# Nanobody variants against PH1060

The target is DNA-binding protein PH1060 from Pyrococcus horikoshii.

Target sequence: MREMAEDIEEIRRRKLMELQRKYLEQQKAQEEAERQQALIEAQIQAILRKILTPEARERLARVKLVRPELARQVELILVQLYQAGQITERIDDAKLKRILAQIEAKTRREFRIKW

Starting nanobody, numbered sequentially along the chain: EVQLVESGGGLVQPGRSLTLSCAASGFPVSERSLGWYRQAPGKQRELVAAIFLDVTSYADSVKGRFTISRDNAKNSIYLQMNSLRPEDTALYYCAAVDLFRPPPITYWGQGTQVTVSS

Predicted structure:
Amino acid sequence: MREMAEDIEEIRRRKLMELQRKYLEQQKAQEEAERQQALIEAQIQAILRKILTPEARERLARVKLVRPELARQVELILVQLYQAGQITERIDDAKLKRILAQIEAKTRREFRIKW
Amino acid sequence: EVQLVESGGGLVQPGRSLTLSCAASGFPVSERSLGWYRQAPGKQRELVAAIFLDVTSYADSVKGRFTISRDNAKNSIYLQMNSLRPEDTALYYCAAVDLFRPPPITYWGQGTQVTVSS
């Protein structure tokens, strides 16, 4: 009776330790994912500082406040152009304005086609 | 399927002009960033010119001599090469970058040879 109760208590203790270990593993995975996202974001912003003039960065920041999804799409496109080696000069405000308008028009056209 | 087919290369004398063409299939040229790259023997492949929407970019070595253009109706891009020099001798590639998918995918043509020699 007493040995059987001790065996049950030991099984309960092992189960609790397994649950705690699983929780800590999930928390560690979450923290790693957040760290990876922060590194990616920092890299994106560093690239944008290189390839946009200050005036263009200010416009993009203003667009981000009102239209965050459009701004994000443009940020990623510009980073991808940079990584493809297709940016030869810093993008000034006039060029960024044209890029924003054209991507917005393209997105609106794709939305209408799907509907 | 995505395909890029270059044409228009050849042997030309210095100072002459040549027009390269790149016919695209499997996607509208209006939807991607496209460009011309070149690779001389023993050298790394380098960007010559690129076009995305209405924005063009050129390598410093070709500015003022080369012009990239796009014809959406023919689904093609072109490279007008003027005042050709022996150092422009290279295998010229058309490339398209799918910018709306992370990670970006680059599609390459097979290339067309341009040789500038007396």
């Amino acid at each position: 009776m007493r040995e059987m109760a001790e065996d049950i208590e030991e099984i309960r203790r092992r189960k609790l330790m397994e649950l705690q270990r699983k929780y800590l593993e999930q928390q560690k995975a979450q923290e790693e994912a957040e760290r990876q996202q922060a590194l990616i974001e920092a890299q994106i912003q560093a690239i944008l500082r290189k390839i946009l003039t200050p005036e263009a960065r200010e416009r993009l920041a203003r667009v981000k406040l009102v239209r965050p999804e459009l701004a994000r799409q443009v940020e990623l496109i510009l980073v991808q152009l940079y990584q493809a080696g297709q940016i030869t000069e810093r993008i000034d405000d006039a060029k960024l304005k044209r890029i924003l308008a054209q991507i917005e028009a393209k997105t609106r056209r794709e939305f209408r086609i799907k509907w | 399927e995505v395909q890029l087919v270059e044409s228009g290369g050849g042997l030309v004398q210095p100072g002459r002009s040549l027009t390269l063409s790149c016919a695209a299939s499997g996607f509208p040229v209006s939807e991607r960033s496209l460009g011309w790259y070149r690779q001389a023997p023993g050298k790394q492949r380098e960007l010559v010119a690129a076009i995305f929407l209405d924005v063009t970019s050129y390598a410093d070595s070709v500015k003022g001599r080369f012009t990239i253009s796009r014809d959406n109706a023919k689904n093609s891009i072109y490279l007008q090469m003027n005042s050709l020099r022996p150092e422009d001798t290279a295998l010229y590639y058309c490339a398209a970058v799918d910018l709306f998918r992370p990670p970006p995918i680059t599609y390459w043509g097979q290339g067309t040879q341009v040789t500038v020699s007396s």

All structures and binding outcomes here are model predictions, so experiments might show something different.

1. Is the binder replacement S30D harmful or helpful to the complex? Prediction: Slightly helpful. The starting design cannot be placed on the target with confidence. The new aspartate in CDR1 has no consistent partner, so contacts do not explain the gain. This variant becomes the current lead.

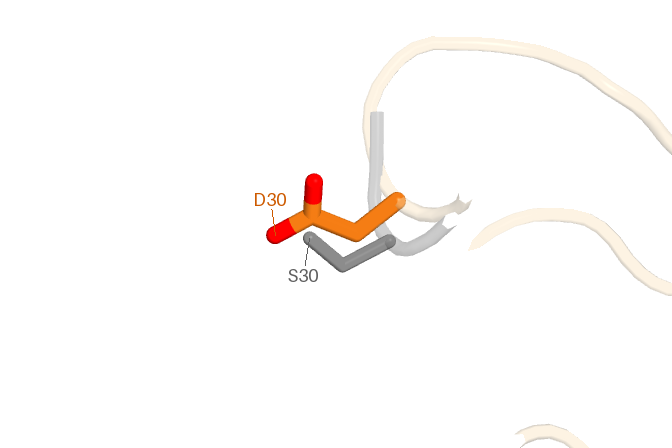
S30D, with the old side chain gray and the new one orange; target residues, blue in other close-ups, are too distant to be drawn. These views use one predicted model apiece and draw its polar contacts as dashes; the text goes by what most predictions agree on, which may be fewer bonds.

2. What consequence do A50Y and L53Q together have for binding? Prediction: Binding becomes much weaker. In the current lead, these CDR2 residues rest against the target, A50 on Q86 and L53 on Q102, whereas the variant has no reliable binding position. Tyrosine may crowd a space suited to alanine, or polar glutamine may pack less well than leucine, but their effects cannot be separated. Neither is kept.

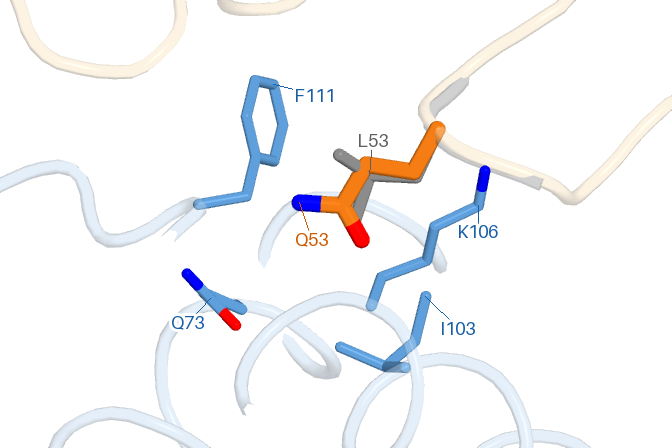
L53Q, with the old binder laid onto the new pose, and target Q73, I103, K106 and F111.

3. If Y58E were the only difference from the current lead, would binding remain the same? Prediction: Yes, roughly. Either side chain at this CDR2 position only grazes target T88. Elsewhere, binder Y37 and S57 lose hydrogen bonds around target A84 and Q86, while new contacts form with target T88, R98 and I103. These shifts may offset one another, and Y58 stays.

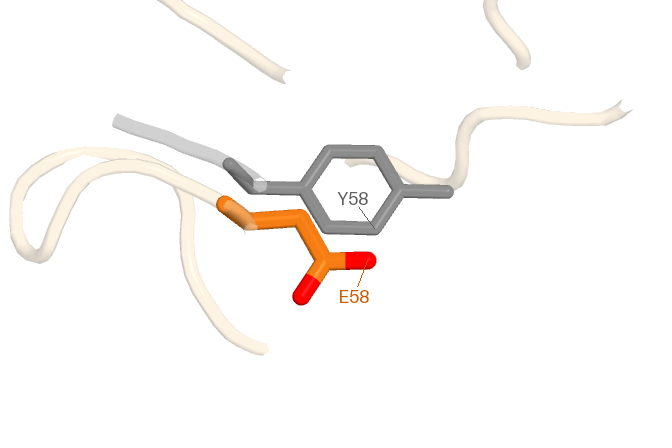
Y58E, with no target residue near enough to be drawn.

4. Is the pair T56W and F100V harmful or helpful to the complex? Prediction: Neither; roughly neutral. In CDR2, the bulky tryptophan only brushes target K95, as threonine does. In CDR3, F100 lies against target I77, while V100 meets target W115 instead. Binder E31 gains a salt bridge to target K114 but also approaches the like charge of target E110, a possible trade-off. The current lead is unchanged.

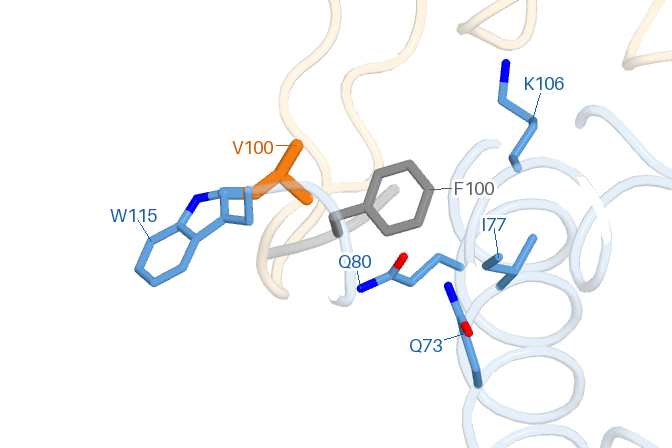
F100V, with target Q73, I77, Q80, K106 and W115.

5. What does E31D do to binding? Prediction: Binding is essentially unchanged. The shorter acidic side chain in CDR1 forms a salt bridge with target K106, which glutamate scarcely contacts. However, binder Y37 and S57 lose their hydrogen bonds to target Q86, and binder F100 leaves target I77, perhaps cancelling the benefit. E31 is retained.

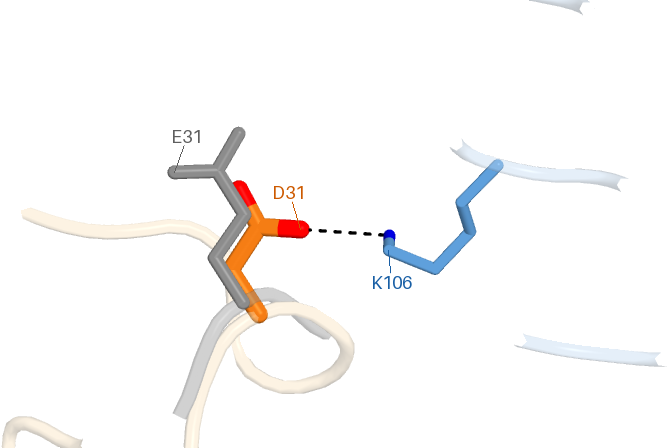
E31D beside target K106.

6. With S57V as the only replacement, would binding remain the same? Prediction: No, it would decrease. In CDR2, S57 hydrogen-bonds to the backbone of target Q86 and sits against target T88. With valine, the model finds no dependable arrangement of the complex. Valine lacks the hydroxyl, and its short, branched side chain may offer this target loop little in return. It is not kept.

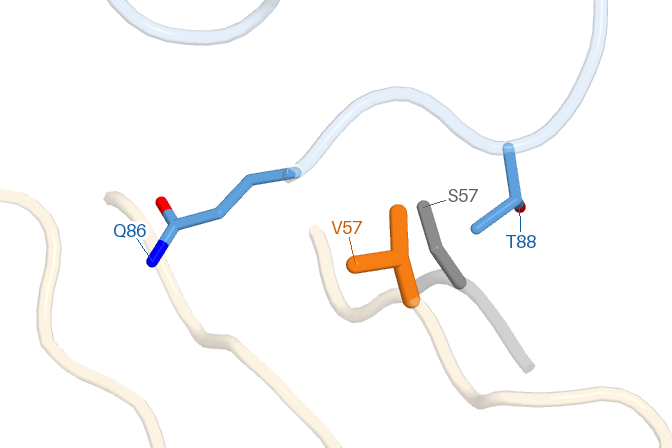
S57V, with target Q86 and T88.

7. Does S57M harm or help the complex? Prediction: It helps greatly. Methionine gives up serine's hydrogen bond but lies along target loop residues I87, T88, E89 and I91. Binder L53 also gains contact with I99 and I103 on the adjoining target helix. Since valine is nonpolar too, methionine's length and flexibility probably make the difference, letting it reach the loop's isoleucines. S57M joins S30D in the current lead.

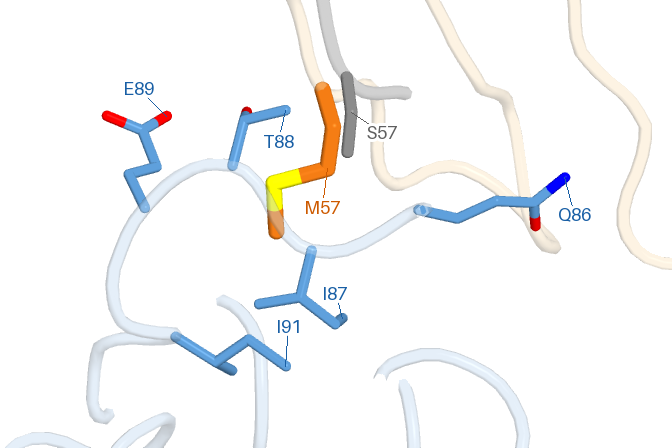
S57M, with target Q86, I87, T88, E89 and I91.

8. What consequence does the reversal D30S have for binding? Prediction: Practically none. In CDR1, D30 makes only glancing contact with target K106, and serine has no lasting partner. Elsewhere, binder F100 gains contact with target K106, while binder D54 loses its salt bridge to target R98. Position 30 seems to matter little in this background, and the current lead keeps D30.

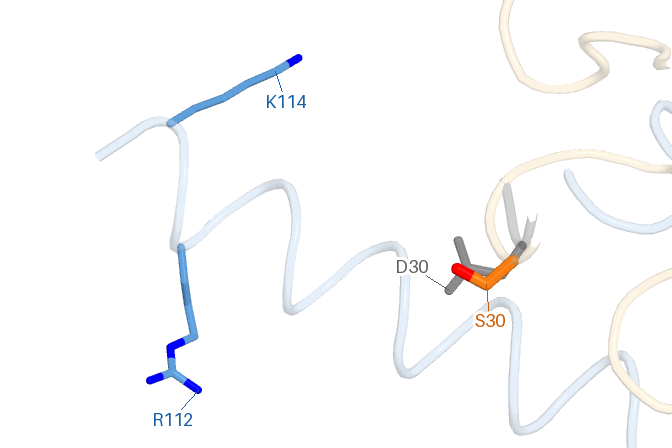
D30S, with target R112 and K114.

9. If L99V and R101S were the only differences from the current lead, would binding stay the same? Prediction: No, it would increase slightly. In CDR3, V99 preserves leucine's contacts with target Q80 and L81 and adds I77 on the same helix. Binder R101 has no stable partner, and S101 just skims target Q80. A closer fit of valine is plausible, though neither replacement is tested alone. Both are carried forward.

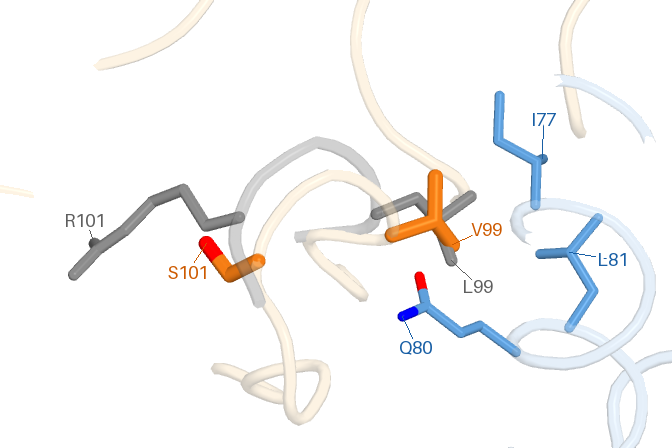
L99V and R101S, with target I77, Q80 and L81.

10. Is F100R harmful or helpful to the complex? Prediction: Helpful. Phenylalanine's packing against target I77 is lost, and arginine itself hardly reaches target Q80. The new contacts come from its CDR3 neighbours: V99 makes a backbone hydrogen bond to target Q80, P102 settles against that same residue, and P104 meets target Q83. Arginine may therefore act indirectly, letting the loop sit better along the helix. F100R enters the current lead.

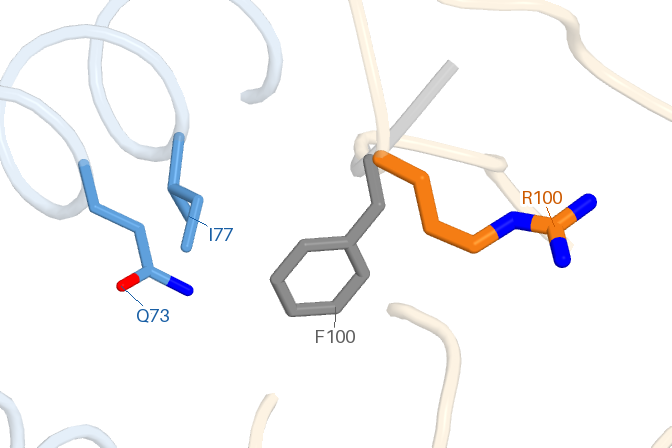
F100R, with target Q73 and I77.

11. How does Y58H affect binding? Prediction: Binding becomes weaker. This CDR2 position keeps its backbone hydrogen bond to target T88, so its own contact does not explain the decline. Elsewhere, binder Y37 loses a hydrogen bond to target A84, binder A50 leaves target Q86, and the salt bridge from binder D54 to target R98 breaks. These losses may outweigh new contacts made by binder F52, T56 and P104. Tyrosine stays.

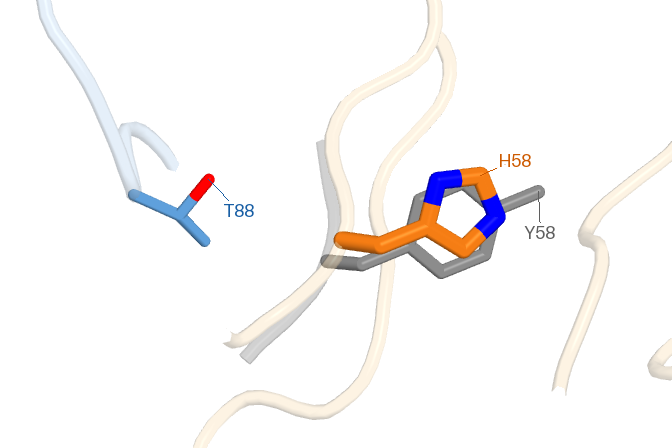
Y58H beside target T88.

12. If S101I were the only change, would binding remain the same? Prediction: Yes, about the same. Like serine, isoleucine at this CDR3 position has only marginal contact with target Q80, so its extra nonpolar surface seems largely unused. Binder P102 picks up target L76, while binder M57 loses target I87 and T88. The current lead keeps S101.

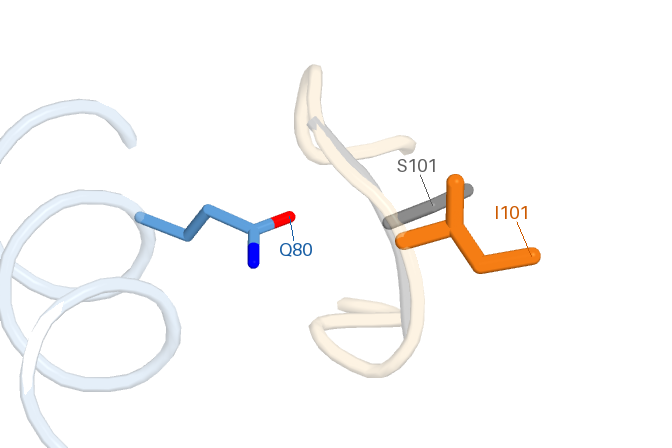
S101I beside target Q80.

13. Does L53V harm or help the complex? Prediction: Neither; it is roughly neutral. In CDR2, leucine spans target I99, Q102 and I103, while the shorter valine holds I99 and Q102. Neighbouring binder F52 takes up contact with target I103, which may explain why a smaller nonpolar residue is tolerated. L53 remains in the current lead.

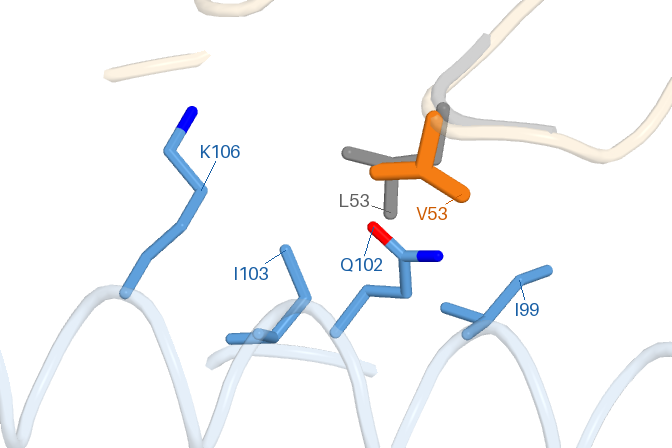
L53V, with target I99, Q102, I103 and K106.

14. What consequence do E31A and F52V together have for binding? Prediction: Binding becomes much weaker. Position 31 in CDR1 only brushes target K106 either way. In CDR2, F52 covers the nonpolar target residues I77 and L81, whereas valine lies against target Q86. Binder Y37, L53 and D54 also lose contacts with target Q86, Q102 and R98, respectively. Removing the aromatic ring is a plausible cause, but no variant isolates it. Neither replacement is kept.

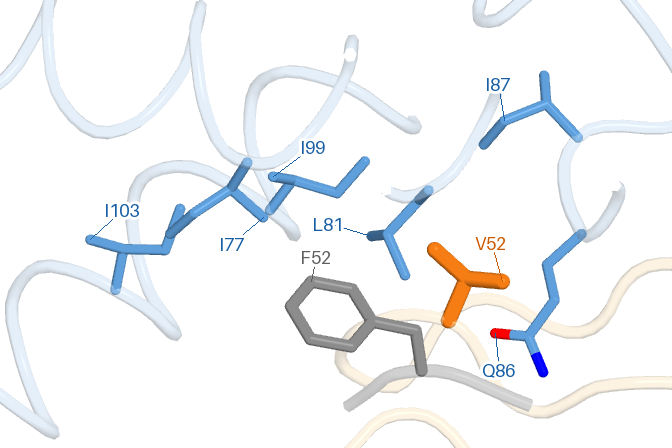
F52V, with target I77, L81, Q86, I87, I99 and I103.

The best design overall is variant 10, carrying S30D, S57M, L99V, F100R and R101S. It is predicted to bind far better than the starting nanobody, with moderate confidence in the modelled interface.

Final sequence: EVQLVESGGGLVQPGRSLTLSCAASGFPVDERSLGWYRQAPGKQRELVAAIFLDVTMYADSVKGRFTISRDNAKNSIYLQMNSLRPEDTALYYCAAVDVRSPPPITYWGQGTQVTVSS

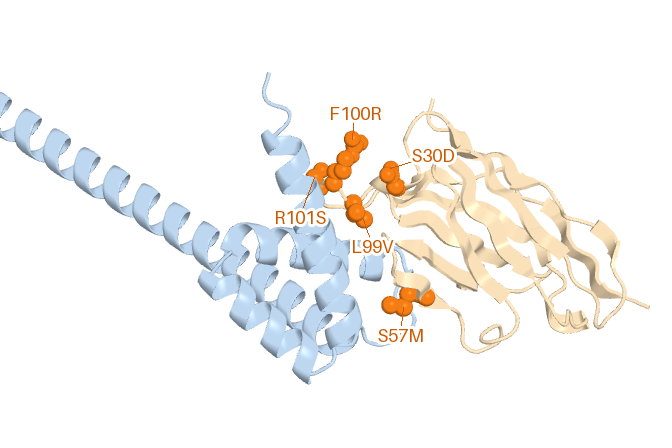
The whole final complex, with the target pale blue, the binder pale orange and side chains that differ from the start as orange spheres.

The predictions favor a binder that lays nonpolar side chains across two target helices and the loop between them. The clearest preference is at binder position 57, where long, flexible methionine reaches target I87, T88 and I91. Aromatic F52 and compact V99 on the binder cover target I77 and L81, while leucine or valine at 53 suits target I99 and Q102. In the final CDR3, arginine is favored over phenylalanine at 100, with the nearby prolines resting on target Q80 and Q83.

Polar contacts surround this packing. Binder S33 and Y37 hydrogen-bond to target Q86, and the backbone of binder Y58 bonds to target T88. Binder D54 and K63 form salt bridges with target R98 and E89, respectively. S33, Y37, D54 and K63 are never varied, so their importance is inferred from the modelled structure.

The predictions disfavor valine at binder position 57, histidine at 58, and the pairs A50Y with L53Q and E31A with F52V. They show little reward for added nonpolar bulk at 56 or 101, where the side chains tried scarcely meet the target.